# Interface mutations in a minibinder against a Pyrobaculum PaRep2b protein

The target is a PaRep2b domain-containing protein from an unclassified Pyrobaculum, and the sequence used here may represent a single domain of it.

Target sequence: MVKVIGGGAEFDVDRGGKKLLRIKITAEVDGVKSDYTITYGRYGTNAALGFAVARADAPGGREADAERFAAVIKAIRGEEPRIRRKSEGAIELVYGRGHLDGFKRFAELADAIEKWLEETSSR

Starting sequence of the 68-residue binder: NEEEKERKKKMIEEEYKKILEKYKGKITEKQKKQLKQVGKGLAGSDRKLSKEDIADLFEYVVEELLSQ

Co-folded model of the target and the binder:
């Protein structure tokens, strides 16, 4: 059902200078191969929030994309996102510090996550 | 756009006060400070946030803090 193919992380900076961490997972769900990206920001000393938006152009539309996205992350960490349905029909997935700490157990992600947490905690 | 920044800041302050009242006596002073920092982070981010977004994000952070 879910087949995780690979993963990685990259750094970015938003327009206000906030350091972001993008967690990218390549996976196949029910024959649909795609990349799934969570964008984390630091929102206080202990709060990290990760955001992802379901894609309207994915097979099956936003609903199916959100379901596959959640399934991929659950297979990796074992926890569900908070699903947010917005007034424009958009579907956003929200992940927390607990998910981020869990991702550190994967070699492909650990060093980047630790570096990002360290760099954002010195503020 | 100064009006939008000020409106966002006010919404965040309002939702912060609501979440503190909802969890009165259930969260520590340290956790209240953590939530205030979350509010500052949301206000300073480039994310467009509705009132509902802000309320939900505060609720999520509280749930995470209380689960530890």
């Amino acid at each position: 059902m879910v087949k995780v193919i690979g993963g990685g992380a990259e750094f970015d900076v938003d327009r206000g200078g906030k350091k972001l961490l993008r967690i990218k997972i390549t996976a196949e769900v029910d024959g649909v191969k795609s990349d799934y990206t969570i964008t984390y920001g630091r929102y206080g000393t202990n709060a990290a929030l990760g955001f992802a938006v379901a894609r309207a152009d994915a097979p099956g539309g936003r609903e199916a994309d959100a379901e596959r996205f959640a399934a991929v992350i659950k297979a990796i960490r074992g926890e569900e996102p908070r699903i947010r349905r917005k007034s424009e029909g958009a579907i956003e997935l929200v992940y927390g510090r607990g998910h981020l700490d869990g991702f550190k157990r994967f070699a492909e992600l650990a060093d980047a996550i630790e570096k990002w947490l360290e760099e954002t905690s010195s503020r | 756009n100064e009006e939008e920044k000020e409106r966002k800041k006010k919404m965040i302050e309002e939702e912060y006060k609501k979440i503190l009242e909802k969890y009165k006596g259930k969260i520590t002073e340290k956790q209240k400070k953590q939530l205030k920092q979350v509010g500052k982070g949301l206000a300073g981010s480039d994310r467009k946030l509705s009132k509902e977004d802000i309320a939900d994000l505060f609720e999520y952070v509280v749930e995470e803090l209380l689960s530890q």

The target site spans a strand surface bearing L49, F51 and V94, the nearby charged residues R82, R84, K86 and E92, a loop from Y43 to A47, and a helical segment beginning at R97. The binder faces it with its second and third helices and their connecting loop. All structures and binding outcomes here are predictions from modeled interfaces, not measurements. Each mutant is built on, and compared with, the best design so far, called the parent sequence. Mutations always refer to the binder.

## Q37->W + L57->V

Binder Q37, in helix 2, hydrogen bonds to target T45, while L57, in helix 3, rests against target F51 and V94. The pair of mutations likely disfavors complex formation strongly, and no reliable binding arrangement emerges. Tryptophan may crowd the target loop, or the shorter valine may fail to reach the hydrophobic surface.

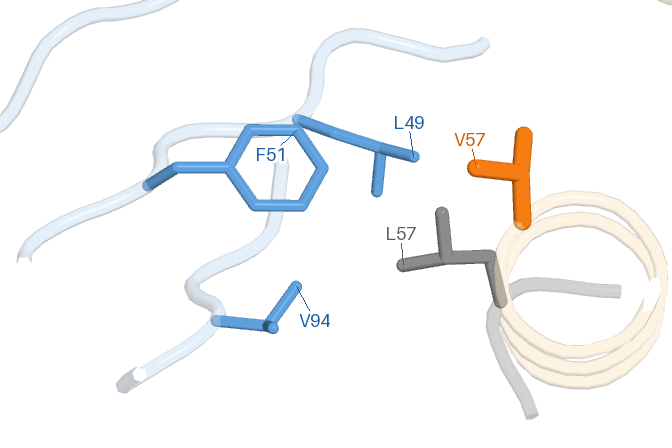
L57->V beside target L49, F51 and V94, with the old side chain gray, the new one orange and target residues blue, as in all close-ups. These views use one predicted model apiece and draw its polar contacts as dashes; the description keeps to bonds found in a majority of the models.

## G41->N

Binder G41, in helix 2, only grazes target K18 and Y43. With G41->N in place, the target is predicted to be engaged about as well as by the parent sequence. Asparagine lies against Y43 and hydrogen bonds to its backbone, perhaps gaining little over the bonds it could make with water. The mutation is not retained here.

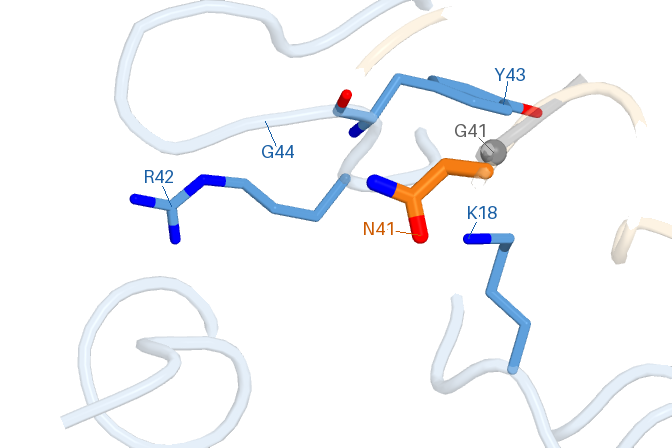
G41->N with target K18, R42, Y43 and G44.

## D46->Y + R47->K

In the binder's connecting loop, D46 hydrogen bonds to the backbone of target R15 and sits near the like-charged D14. R47 touches target F51 and forms a salt bridge with E92. Swapping in tyrosine and lysine is expected to leave a weaker binder.

Y46 contacts R15 and G16 without the hydrogen bond, and K47 keeps arginine's partners but approaches the positive target K86. Binder V38 and E64 also lose their bonds to the backbones of target Y43 and G98. Together these changes may outweigh any relief of the repulsion from D14.

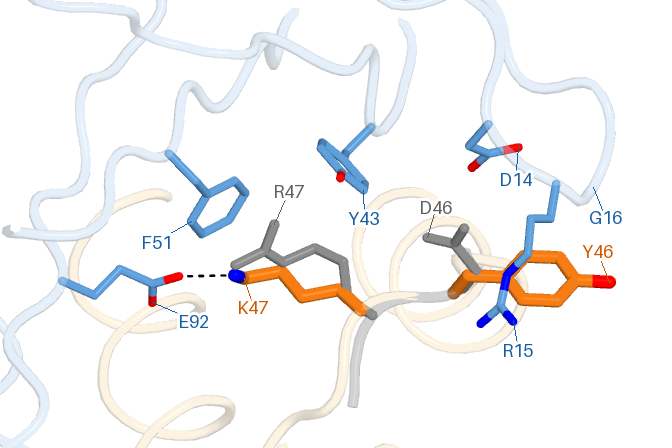
D46->Y + R47->K with target D14, R15, G16, Y43, F51 and E92.

## Q37->Y + L57->V

This mutant again replaces binder Q37, the partner of target T45, and L57, which covers target F51 and V94. The modeling suggests that it greatly loosens binding, and the complex cannot be placed with confidence. Valine is common to this mutant and the first, but so is an aromatic residue at 37, so either could be responsible.

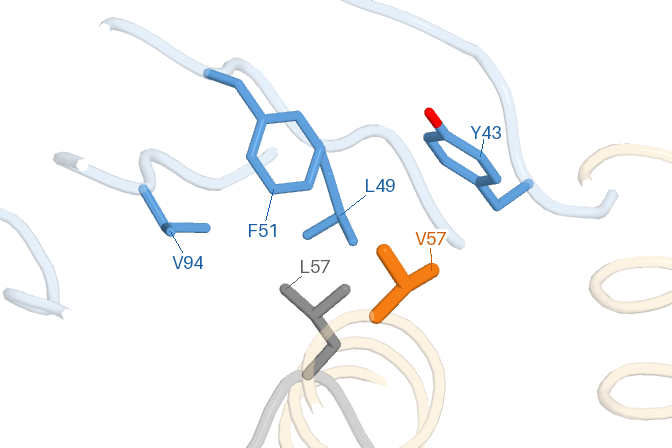
L57->V with target Y43, L49, F51 and V94.

## V61->I + E63->H

In helix 3, binder V61 contacts target L49, and E63 pairs with target R82. Where both mutations are made, predicted affinity slips. Isoleucine still meets L49, but histidine finds no lasting partner, and binder V38 and E64 again lose their bonds to target Y43 and G98. The added bulk or the lost charge may shift how the helices sit.

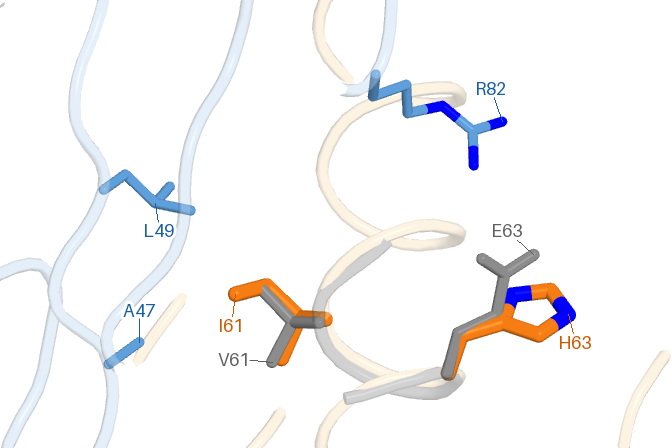
V61->I + E63->H with target A47, L49 and R82.

## G41->I + D53->S

Binder G41 lies at the fringe of target K18 and Y43, whereas D53, in helix 3, forms salt bridges with target R84 and K86. These mutations likely disfavor complex formation severely, and the model settles on no dependable pose. Serine cannot compensate those positive charges, and branched isoleucine may fit poorly beside Y43, although the two effects are not separated.

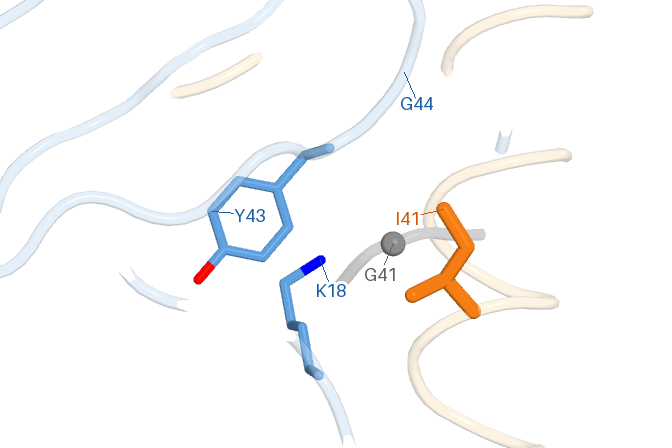
G41->I with target K18, Y43 and G44.

## D46->M + Y60->R

Binder D46 adjoins target D14 and R15. Y60, in helix 3, nestles among target L49, R82, V94, Y95 and G96, hydrogen bonding to the G96 backbone. With both replaced, the target is predicted to be engaged far worse than by the parent sequence, in no well-defined orientation. Arginine would remove the aromatic ring and put a positive charge near R82, while methionine would forfeit the bond to R15.

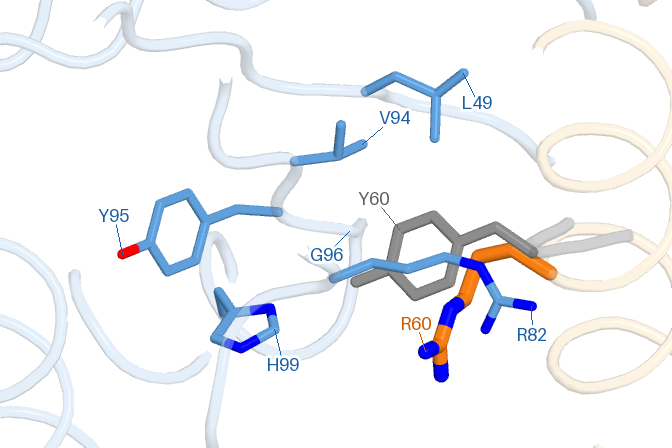
Y60->R with target L49, R82, V94, Y95, G96 and H99.

## L57->V + Y60->V

Binder L57 and Y60 together cover the target's hydrophobic patch of L49, F51 and V94. Swapping in two valines is expected to leave a much weaker binder, for which no credible complex is obtained. Valine is hydrophobic but short, and it favors helices less than leucine, so the mutant probably underfills the interface and may also destabilize helix 3.

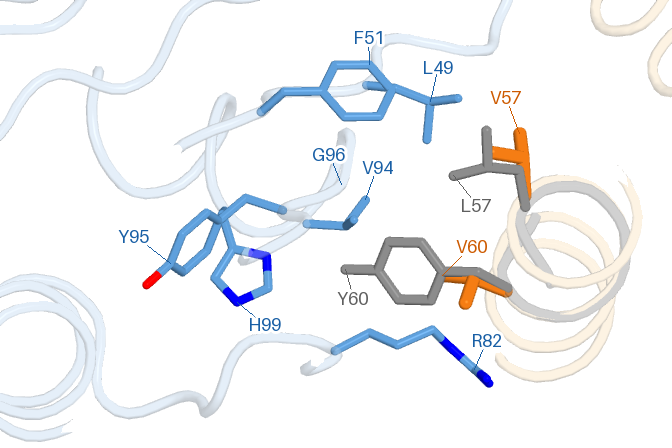
L57->V + Y60->V, superimposed on the parent's pose, with target L49, F51, R82, V94, Y95, G96 and H99.

## E59->D

Binder E59, in helix 3, makes only marginal contact with target R82. The modeled complex suggests that E59->D does not appreciably change binding. Aspartate forms a salt bridge with R82, but binder D56 and E63 already pair with that arginine, which may make the addition redundant. The parent sequence stands.

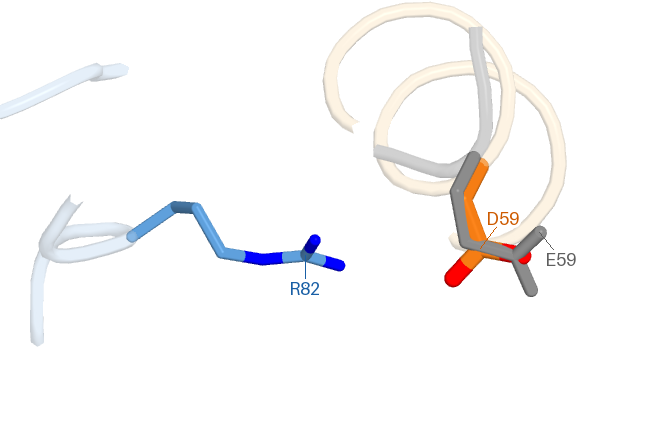
E59->D with target R82.

## I12->V + G41->N

Binder I12, in helix 1, has no persistent contact with the target, and G41 skims target K18 and Y43. Where these mutations are made together, predicted affinity climbs, and the mutant becomes the parent sequence.

N41 again bonds to the Y43 backbone, and binder Q37 now touches target G44. Since G41->N alone was neutral, the gain appears to require V12, either by itself or together with N41. Valine makes no steady target contact, so its influence is presumably indirect.

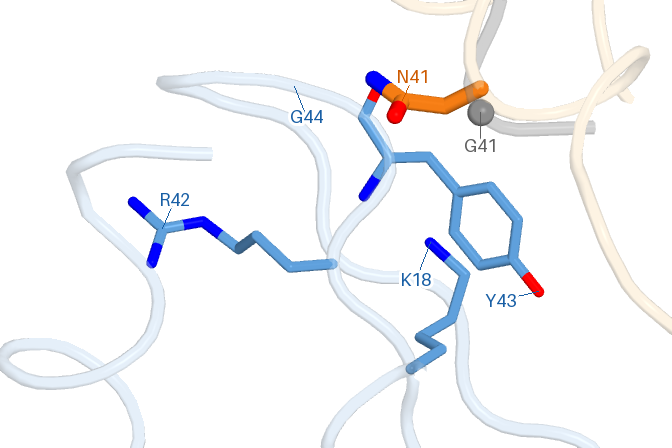
G41->N with target K18, R42, Y43 and G44.

## Q34->E

In the new parent sequence, binder Q34 of helix 2 only brushes target N46. Q34->E likely favors complex formation, and it is carried forward.

Glutamate settles against target G44, T45 and N46 and hydrogen bonds to the backbones of T45, N46 and A47, although binder Q37 loses its bond to the T45 backbone. A carboxylate accepts hydrogen bonds through both oxygens, which plausibly suits a loop presenting successive backbone NH groups better than glutamine's amide does.

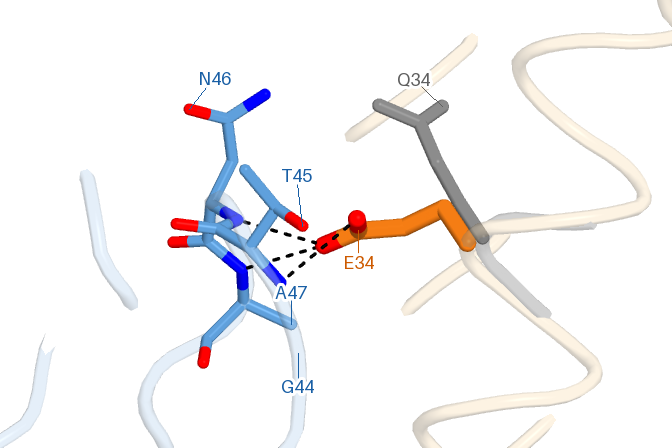
Q34->E with target G44, T45, N46 and A47.

## E34->A + R47->Y

Binder E34 holds the target backbone from T45 to A47, and R47 contacts target F51 and E92. With alanine and tyrosine in place, the target is predicted to be engaged far worse than by the parent sequence, and the pose becomes uncertain. Alanine cannot reproduce the side-chain hydrogen bonds, nor tyrosine the salt bridge, so separate anchors are probably lost at once.

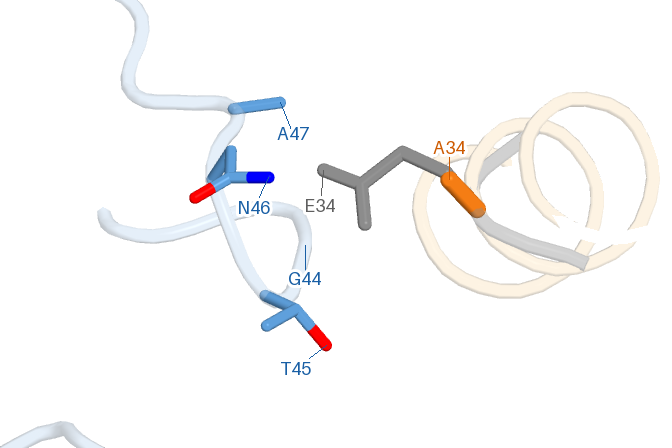
E34->A, superimposed on the parent's pose, with target G44, T45, N46 and A47.

## N41->E

Binder N41 lies against target Y43 and bonds to its backbone. Swapping in glutamate is expected to leave a roughly equal binder. E41 still touches Y43 but exchanges the hydrogen bond for a salt bridge with target K18, while binder E34 loses some contact with target N46. The exchange appears to balance, and N41 is kept.

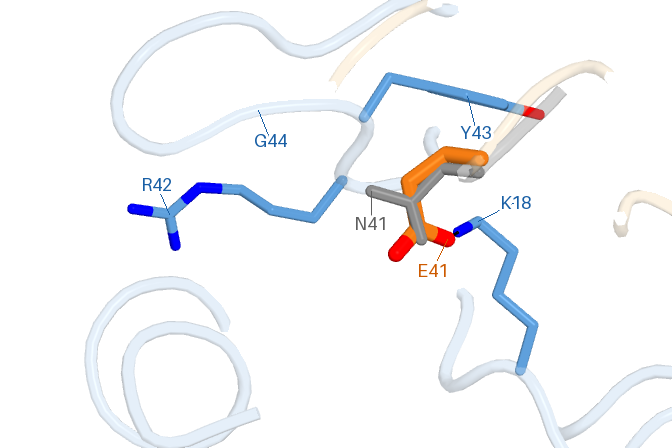
N41->E with target K18, R42, Y43 and G44.

## K17->P + Q37->K

Binder K17, in helix 1, makes no sustained target contact, and Q37 now rests against target G44. The modeled complex suggests that these mutations tighten binding, and both enter the parent sequence.

K37 keeps the G44 contact and hydrogen bonds to target T45, though binder E34 eases away from target N46 and D46 loses its bond to R15. A slender, flexible side chain with a polar tip may suit this loop. Proline remains off the interface but could reshape helix 1, so the gain cannot be assigned to lysine alone.

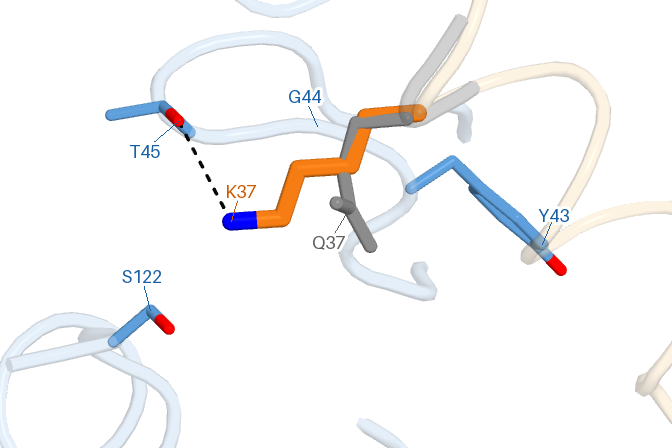
Q37->K with target Y43, G44, T45 and S122.

## K51->R + E59->D

Binder K51, in helix 3, has no stable target partner, and E59 is just within reach of target R82. Where both mutations are made, predicted affinity is essentially preserved. R51 stays off the interface and D59 bridges to R82, consistent with two conservative, peripheral changes. Neither is retained.

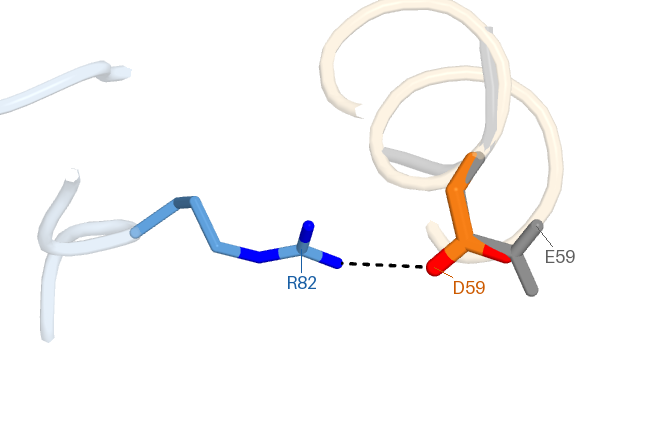
E59->D with target R82.

## V38->A + E52->L

Binder V38, in helix 2, contacts target Y43 and shares a backbone hydrogen bond with it, while E52, in helix 3, lightly touches target R84. This combination likely disfavors complex formation strongly.

A38 still touches Y43 but loses the backbone bond, and L52 has no steady partner. Binder E34 and K37 withdraw from target G44, and E34 releases A47, although hydrogen bonds appear from E34 to target T45, N41 to G44 and D46 to R15. Valine may hold helix 2 in register with the loop, but losing an acid near R84 could also contribute.

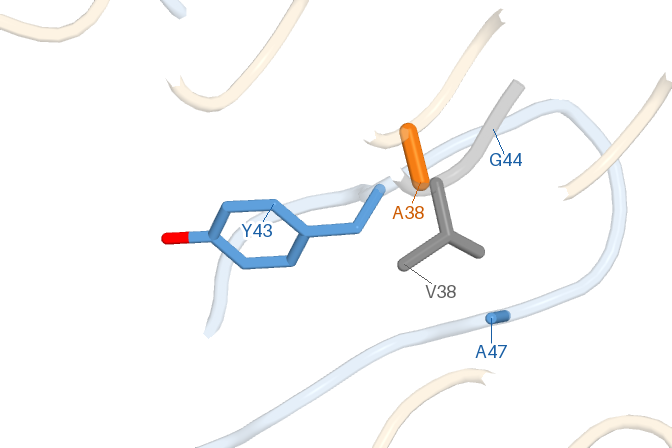
V38->A with target Y43, G44 and A47.

## S50->D + E59->D

Binder S50, in the connecting loop, does not regularly contact the target, and E59 borders target R82. With both aspartates in place, the target is predicted to be engaged about as well as by the parent sequence, which is kept. D59 pairs with R82, binder D56 adds a backbone hydrogen bond to it, and D50 finds no partner. Further bonding to R82 again seems redundant.

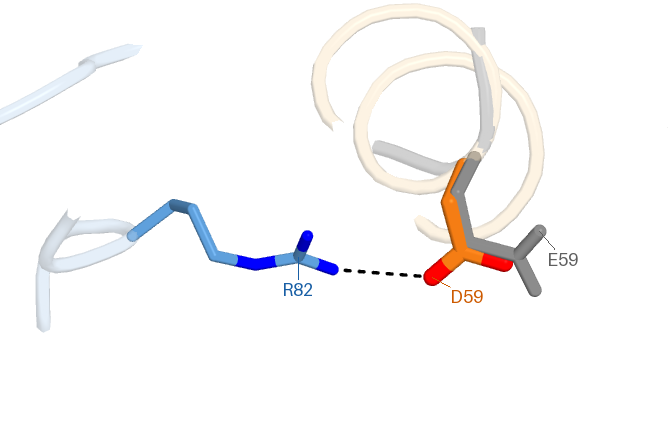
E59->D with target R82.

## E59->D + V62->A

Binder E59 lies at the edge of target R82, and V62, also in helix 3, has no consistent target contact. Swapping in aspartate and alanine is expected to leave a comparable binder, and neither is adopted. A62 remains off the interface, and D59 gains its salt bridge while binder E63 loses its own, suggesting that the acids substitute for one another at R82.

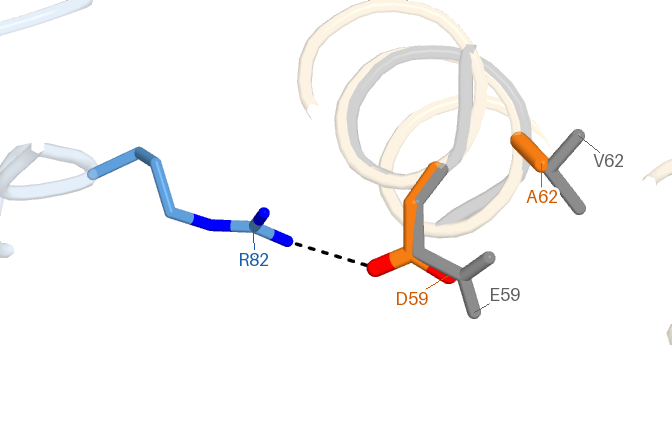
E59->D + V62->A with target R82.

## The resulting design and the requirements of the site

The best design carries I12->V + K17->P + Q34->E + Q37->K + G41->N. Its interface is modeled with confidence, and it is predicted to bind far better than the starting design.

Final sequence: NEEEKERKKKMVEEEYPKILEKYKGKITEKQKKELKKVGKNLAGSDRKLSKEDIADLFEYVVEELLSQ

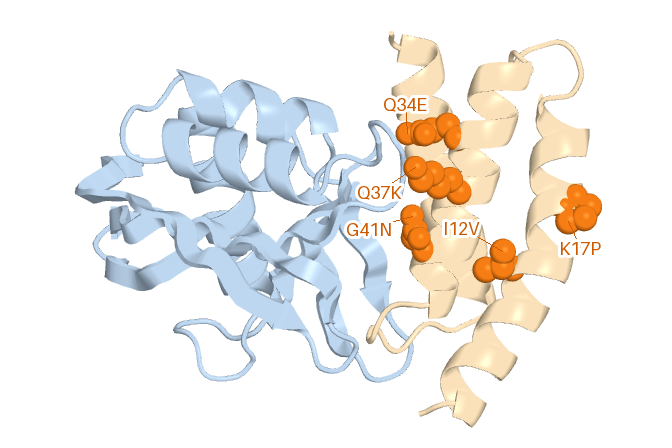
The whole final complex, with the target pale blue, the binder pale orange and side chains that differ from the start as orange spheres.

Along the target's Y43 to A47 loop, the predictions favor hydrogen bonding from helix 2. The clearest case is glutamate at binder position 34, the only mutation that improves predicted binding when made alone. They also favor a flexible polar residue such as lysine at 37, and valine at 38 against target Y43. Position 41 accepts asparagine or glutamate. Every mutant seen to lose the backbone bond between binder 38 and target Y43 fares worse.

On the strand surface, the favored designs keep binder L57, Y60 and V61 over target L49, F51 and V94. Around this core, binder D53 and D56 pair with the target's R82, R84 and K86 cluster, R47 pairs with target E92, D46 lies beside target R15, and E64 bonds to the backbone of target R97 and G98. An extra salt bridge to R82 brings no predicted benefit, and direct contacts do not explain the roles of binder V12 and P17.

The predictions argue against shortening the side chains at binder 38, 57 or 60, placing aromatics at 37 or isoleucine at 41, putting a positive charge at 60, and removing the charges at 34, 46, 47 or 53. Because each of these was examined alongside another mutation, they are cautions rather than individually established penalties.